# A minibinder against the helical face of an HPt domain

The binder covers a largely helical surface of its target, an HPt domain-containing protein from the Bacteroidota/Chlorobiota group. There, a tyrosine and a patch of nonpolar side chains lie beside a rim rich in glutamate.

Target sequence: MDKLYSTDKIMTYVGNSEENCKELLRLFAETIPVELDKLRAEITNKNWEKAHEILHRIKPSFEIMQIKYGSEEFIKLNNNISSKIDLDNSLELYNNMKNHIFKAIEEIMVDINKD

The 77-residue starting binder: QEESEDEVPQEVLSRVFQILRVALKNEDEDDEEVEKEVLDIVYEAKDRLSDEVFDMILFIADLLLERFKRRRRRRRR

Co-folded model of the target and the binder:
């Protein structure tokens, strides 16, 4: 109920394999922060096409983990960049989105390391 | 056996995970041959998967391969 993420969708791809589920969670938790750093750099340099490509690469990981918060910021950031609107607010949306994602990743890492 | 079409994604990813786990232990194995084997398995299954499921499996496989190559480069340095 209070989880910031869910494994329900991941389990449709790995079956009931707890080991493979944890491995995917680790893969995503490892990959997303690297992509977010790249996204911040591209936004800062106003490389909007590249920023949009990075958001496209992050989206499947965000969706399969069913991250509870940050999707509104993700969707708005993606739409604004692709439509070239409200670009001056991009770093604010990015920071809010990142904070939500990192809280989910922290929870994921606690959960998979607990056993 | 193969009694449910829901098992196709699970079979594909299980094989991918196994190939990569074995390859990480066998440092003599060619990285490009491992990549080809993984991608062949994923694309062989394409016709048995919906487009959405195939796209997700390919995405996961690509990420796993990228991580595999990073781990191999660190060991070889």
């Amino acid at each position: 109920m209070d989880k910031l993420y869910s494994t329900d969708k991941i389990m449709t791809y790995v079956g009931n394999s707890e080991e493979n589920c944890k491995e995917l969670l680790r893969l995503f938790a490892e990959t997303i922060p690297v992509e977010l750093d790249k996204l911040r750099a591209e936004i800062t340099n106003k490389n909007w096409e590249k920023a949009h490509e990075i958001l496209h690469r992050i989206k499947p990981s965000f969706e399969i983990m069913q991250i509870k918060y940050g999707s509104e910021e993700f969707i708005k950031l993606n739409n604004n960049i692709s439509s070239k609107i409200d670009l001056d607010n991009s770093l604010e949306l990015y920071n809010n989105m990142k904070n939500h994602i990192f809280k989910a990743i922290e929870e994921i890492m606690v959960d998979i390391n607990k056993d | 056996q193969e009694e449910s079409e829901d098992e196709v994604p699970q079979e594909v990813l299980s094989r991918v995970f196994q190939i990569l786990r074995v390859a990480l232990k066998n440092e003599d194995e060619d990285d490009e041959e491992v990549e080809k084997e993984v991608l062949d398995i994923v694309y062989e299954a394409k016709d048995r998967l919906s487009d959405e499921v195939f796209d997700m499996i390919l995405f996961i496989a690509d990420l796993l391969l990228e991580r595999f190559k990073r781990r191999r480069r660190r060991r070889r340095r």

The binder meets this surface with helices 1 and 3. All structures and outcomes below come from computation, not experiment. Each design is compared with the parent sequence, the best obtained up to that point.

## The nonpolar patch and its neighbours

The first design carries I60L/R67D. Binder Ile60 rests on target Leu24, while Arg67 pairs with target Glu23 and touches Leu27. Our model suggests that these mutations enhance recognition, and this becomes the parent sequence. Leu60 additionally reaches target Tyr13, Phe28 and Ile64. This broader packing probably outweighs placing Asp67 near the like charges of target Glu23 and Glu30.

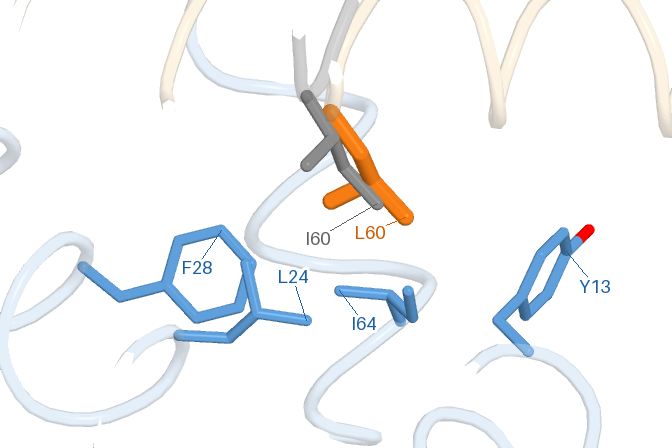
I60L, with the old side chain gray, the new one orange, and target Tyr13, Leu24, Phe28 and Ile64 blue. Here and below, any dashes link polar atoms that lie close in one sampled model; the description keeps to bonds found in a majority of the models.

D6N/P9I/Q10H/L63H alters three residues near target Thr12, Tyr13 and Gly15, plus Leu63, which covers target Leu27, Phe28 and Thr31. The mutant is predicted to bind far less avidly. His10 gains a backbone hydrogen bond, but His63 loses target Phe28, suggesting that a polar ring suits this patch poorly.

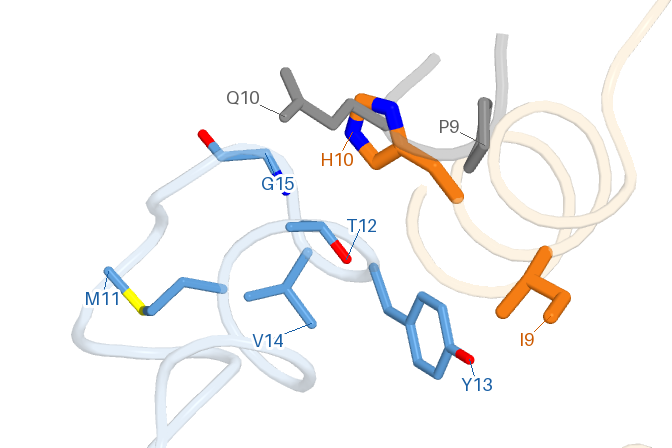
Q10H and P9I beside target Tyr13, Val14 and Gly15.

L13I/F17Y/F59Q/L60F replaces Leu13 on target Tyr13, Phe17 on target Asn20, Glu23 and Leu24, and Phe59 and Leu60 around target Phe28. With these mutations, computed affinity falls steeply. The binder shifts, and neither Tyr17 nor Phe60 reaches target Leu24, perhaps because the larger side chains cannot settle in place.

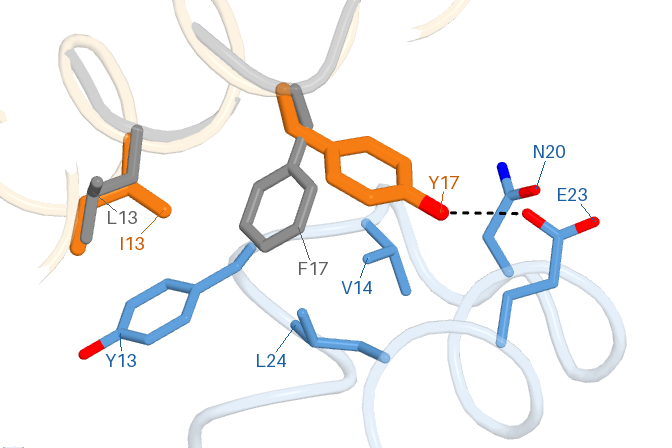
F17Y and L13I near target Tyr13, Asn20 and Glu23, with the old binder overlaid on the new pose.

F17R/R21Q/F59Y/L63A changes three nonpolar contacts along with Arg21, which forms salt bridges to target Glu19 and Glu23. Our model suggests that it greatly hinders recognition. Arg17 pairs with target Glu23, but Gln21 disengages and Ala63 retains only target Leu27. The new charge pairing apparently cannot replace what is lost.

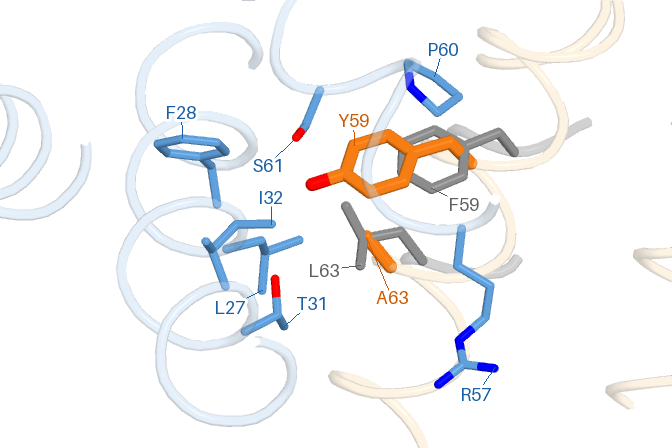
F59Y and L63A facing target Leu27, Phe28 and Pro60.

In P9T/L13K/F17Y/F59Y, the outgoing Pro9 and Leu13 lie against target Tyr13, and the phenylalanines touch target Leu24 and Pro60, among others. This mutant is expected to bind much less avidly. No reliable arrangement of the complex emerges, so contacts cannot explain the result.

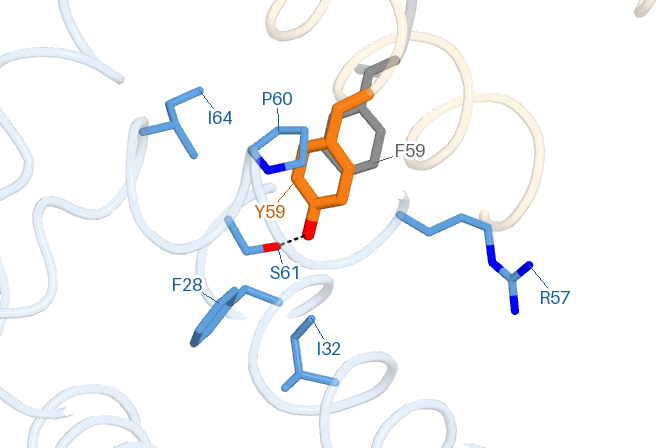
F59Y with target Phe28, Pro60 and Ser61.

F17K/I57L replaces the ring on target Leu24 and an isoleucine on target Tyr13. Should the binder carry both, its affinity is predicted to drop sharply. Neither new residue keeps a stable contact, the binder moves, and Arg21 parts from target Asn20 and Glu23. The original packing may hold the helices in register.

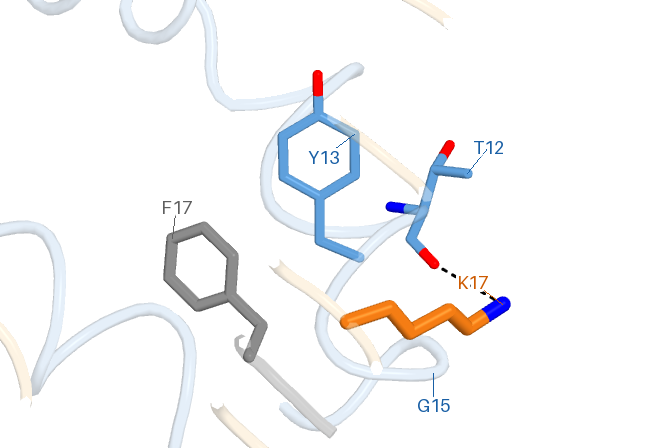
F17K with target Thr12, Tyr13 and Gly15, the old binder superimposed on the new pose.

## The tyrosine edge and the acidic rim

E3L/D6E/P9A/L13M involves Glu3, which has no lasting contact, Asp6, which grazes target Thr12, and Pro9 and Leu13 on target Tyr13. Our model suggests enhanced recognition, and all four mutations join the parent sequence. Glu6 now packs against target Thr12 and Met13 keeps target Tyr13, while Ala9 only brushes it and Leu3 stays free. Longer, flexible side chains at 6 and 13 may fit this edge better, though no mutation is isolated.

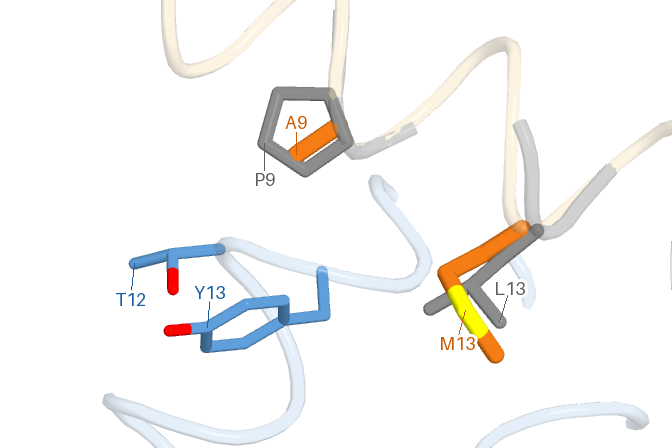
P9A and L13M against target Thr12 and Tyr13.

R21L/F59V exchanges the arginine linked to target Glu19, Asn20 and Glu23, and the ring on target Pro60. The mutant is predicted to bind far less avidly than the new parent sequence. Val59 still touches the proline, whereas Leu21 finds no partner, which points to the lost polar bonds.

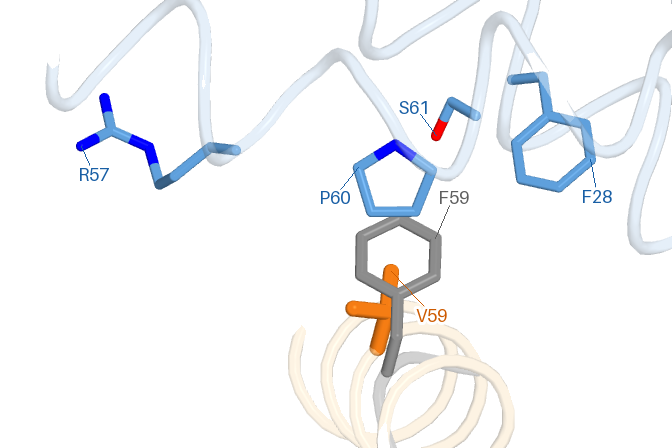
F59V beside target Phe28 and Pro60.

## Helix 3 across the nonpolar patch

In L60N/R71L, the original Leu60 spans target Tyr13, Leu24, Phe28 and Ile64, while Arg71 skims target Glu23. With this pair, modelled affinity falls markedly. Asn60 makes only glancing contacts and Leu71 no steady ones. An amide is probably a poor occupant of so hydrophobic a site.

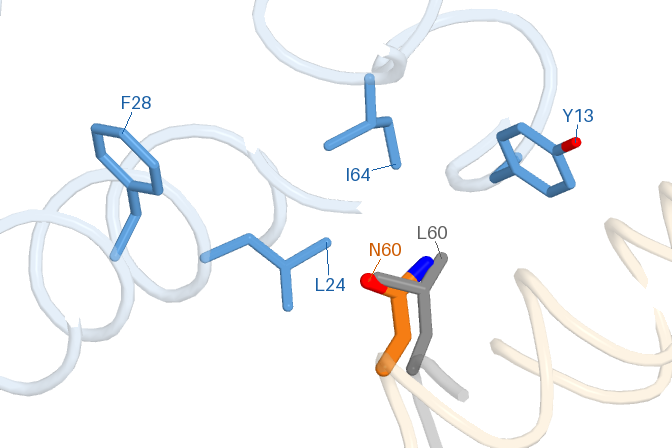
L60N among target Tyr13, Leu24, Phe28 and Ile64.

F17L/F59I/L60Y/L63F rearranges the side chains covering target Leu24, Leu27, Phe28 and Pro60. Our model suggests severely hindered recognition. Tyr60 hydrogen-bonds to target Ser61, but neither it nor Phe63 touches target Phe28, and Leu17 keeps only target Asn20. Shape appears to matter beyond hydrophobicity alone.

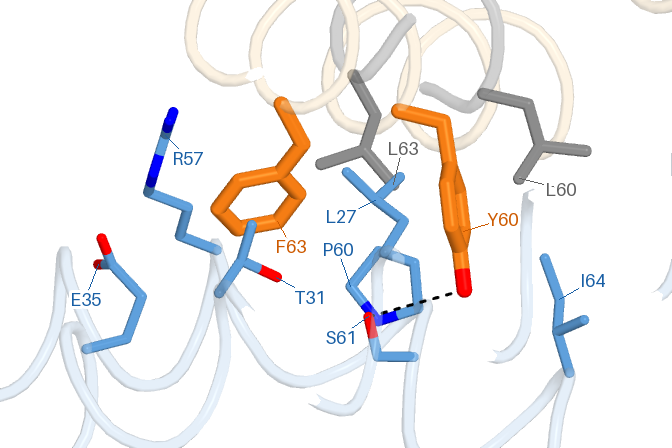
L60Y and L63F with target Leu27, Arg57 and Ser61.

A9R/Q10Y/L60V/L63M changes Ala9 beside target Tyr13, Gln10, which hydrogen-bonds to the target Thr12 backbone, and both leucines on target Phe28. The mutant is expected to bind far less avidly. Arg9 takes over the backbone bond, but Val60 retains only target Leu24 and Met63 only target Leu27, so thinner central packing is the likely cost.

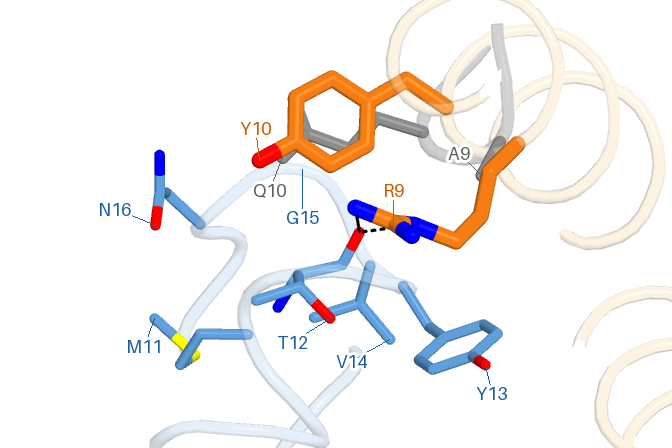
Q10Y and A9R near target Thr12, Tyr13 and Gly15.

E6Q/Q10I/M56I/L64R affects Glu6 and Gln10 at target Thr12, Met56 on target Tyr13, Pro60 and Ile64, and Leu64 on target Leu24 and Leu27. Should the binder carry these, predicted affinity falls steeply. Ile10 loses the hydrogen bond, Ile56 misses the proline, and Arg64 leaves the leucines to pair with target Glu23. Each loss may contribute.

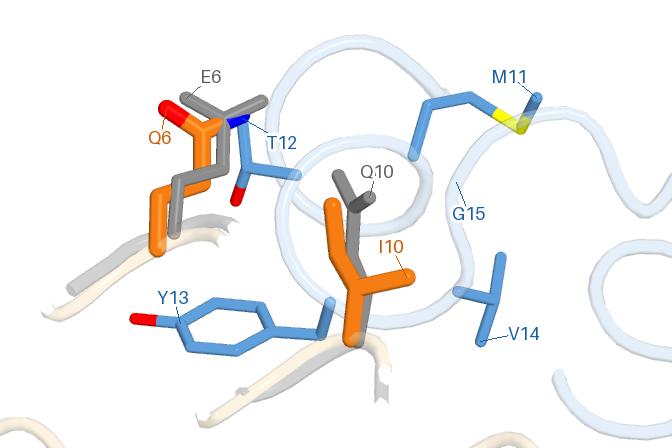
Q10I and E6Q alongside target Thr12, Tyr13 and Gly15.

E6M/F59E replaces the residues on target Thr12 and Pro60, respectively. Our model suggests that it hinders recognition. Both contacts persist, but binder Leu60 loses target Tyr13 and Leu24. A carboxylate at 59 may unsettle the neighbouring nonpolar packing.

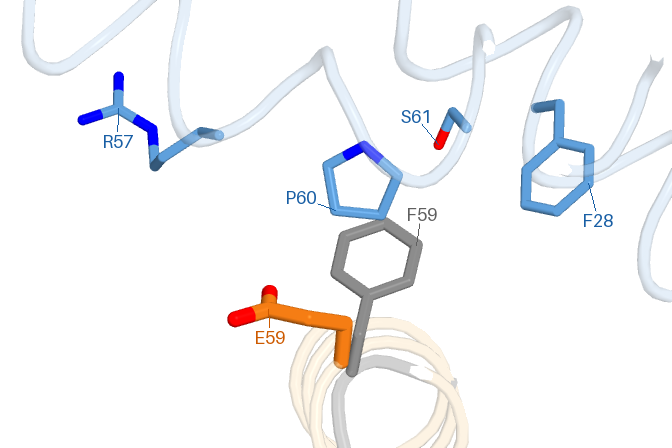
F59E near target Phe28, Arg57 and Pro60.

In E52Q/L64A, Glu52 originally grazes target Tyr13, and Leu64 covers target Leu24 and Leu27. The mutant is predicted to bind less avidly. Gln52 disengages, Ala64 scarcely reaches target Leu27, and binder Arg21 loses its bridge to target Glu23. Alanine is probably too short for this site.

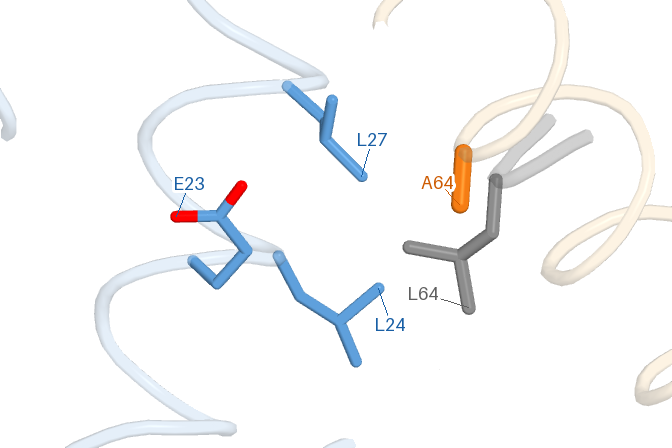
L64A opposite target Glu23, Leu24 and Leu27.

## Where helix 1 meets the rim

F17A/V53L replaces the ring on target Asn20, Glu23 and Leu24, and a valine on target Tyr13. With both mutations, computed affinity drops greatly. Ala17 holds no contact, Leu53 only brushes the tyrosine, and the binder shifts, consistent with the ring helping to seat it.

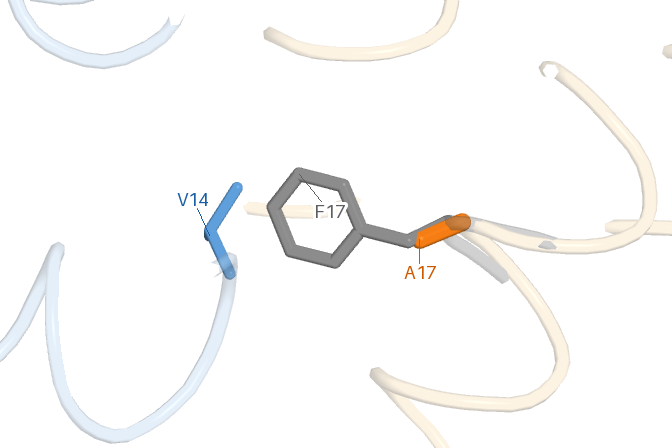
F17A with target Val14, the old binder laid over the new pose.

E6D/F17E/M56S/L64F changes Glu6 on target Thr12, Met56 on target Tyr13, Pro60 and Ile64, and Phe17 and Leu64, which share target Leu24. Our model suggests much poorer recognition. Ser56 keeps only target Ile64, and Glu17 merely grazes target Asn20. Lost packing and an acid facing the acidic rim are plausible causes.

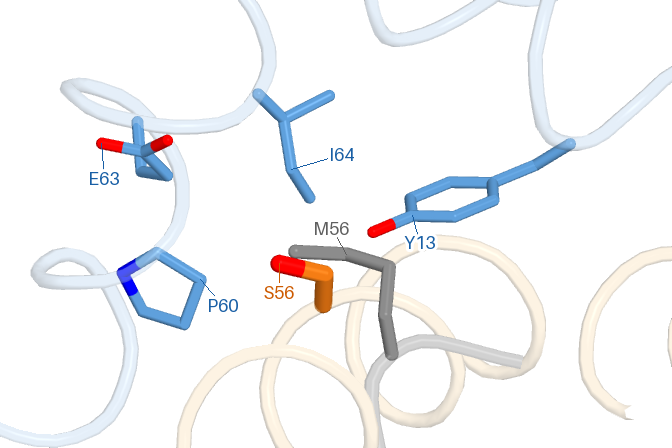
M56S with target Tyr13, Pro60, Glu63 and Ile64.

E6T/F17Y/L63Q/L64Y alters the contact with target Thr12 and three residues over target Leu24 and Leu27. The mutant is expected to bind far less avidly. Tyr64 hydrogen-bonds to target Asn20, but binder Arg21 loses its bonds to that residue and target Glu23, and Gln63 leaves target Phe28. The tyrosines may crowd out the arginine.

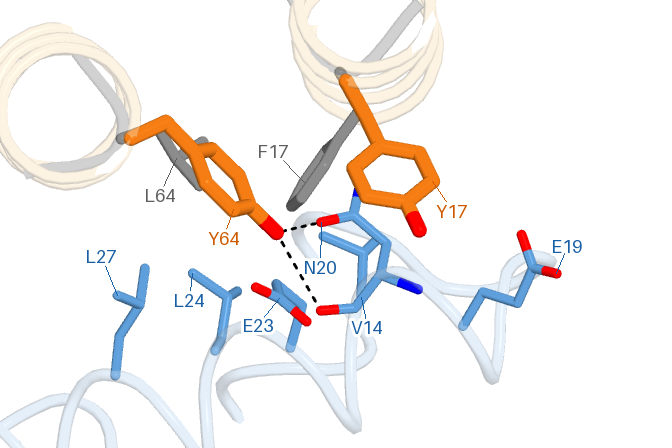
L64Y and F17Y around target Asn20, Glu23 and Leu24.

Q10E/M13W/F17L/R21M rewrites the face of helix 1 that runs from target Thr12 and Tyr13 to the acidic rim. Should the binder carry this set, predicted affinity falls sharply. The binder cannot be placed with confidence, leaving the structural cause unresolved.

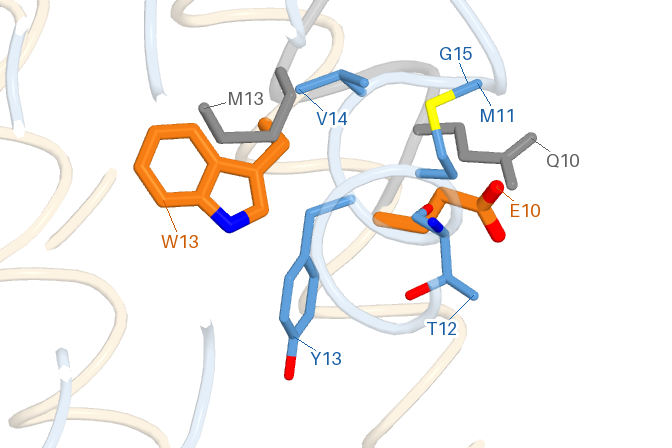
Q10E and M13W with target Thr12, Tyr13 and Gly15.

F17Y/L60I adds a hydroxyl to the ring on target Leu24 and returns the leucine on target Phe28 to isoleucine. Our model suggests that recognition suffers greatly. Tyr17 leaves target Glu23 and Leu24 for Val14, keeping Asn20, and Ile60 misses target Phe28. Even conservative changes seem able to spoil the fit.

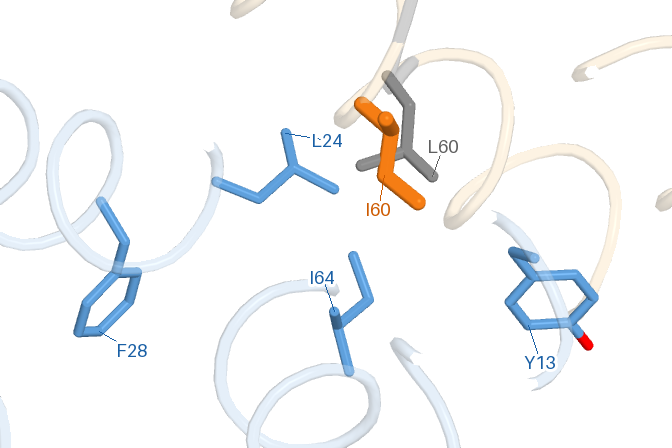
L60I amid target Tyr13, Leu24, Phe28 and Ile64.

## The interface as a whole

The best design overall combines I60L/R67D with E3L/D6E/P9A/L13M. It is predicted to bind better than the starting binder, through a confidently modelled interface.

Its sequence: QELSEEEVAQEVMSRVFQILRVALKNEDEDDEEVEKEVLDIVYEAKDRLSDEVFDMILFLADLLLEDFKRRRRRRRR

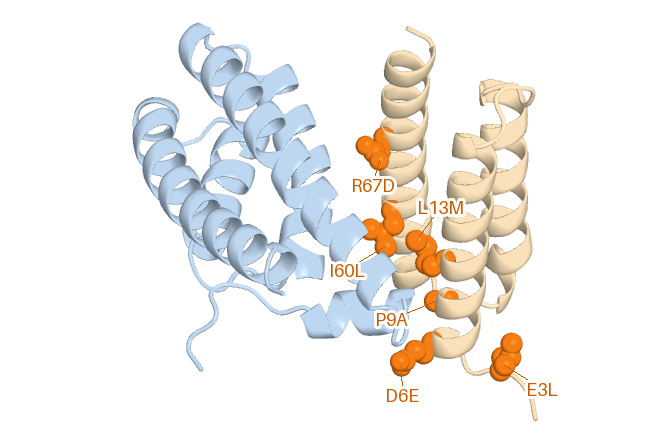
The final complex, with the target pale blue, the binder pale orange and side chains that differ from the start as orange spheres.

The predictions favor a closely fitted nonpolar centre on helix 3. Binder Leu60 spans target Tyr13, Leu24, Phe28 and Ile64, supported by leucines at 63 and 64 over target Leu27 and by Met56 and Phe59 on target Pro60. On helix 1, they favor phenylalanine at 17 against target Leu24 and arginine at 21 to complement target Glu19 and Glu23. Every design lacking Phe17 fares far worse, although each also carries other mutations. At the edge, the preferred combination places Glu6 on target Thr12, Gln10 on its backbone and Met13 against target Tyr13.

The predictions disfavor polar or undersized side chains in the centre, aromatic replacements for its leucines, and removal of the positive charge at 21. New hydrogen bonds and salt bridges do not appear to compensate when the nonpolar packing is lost.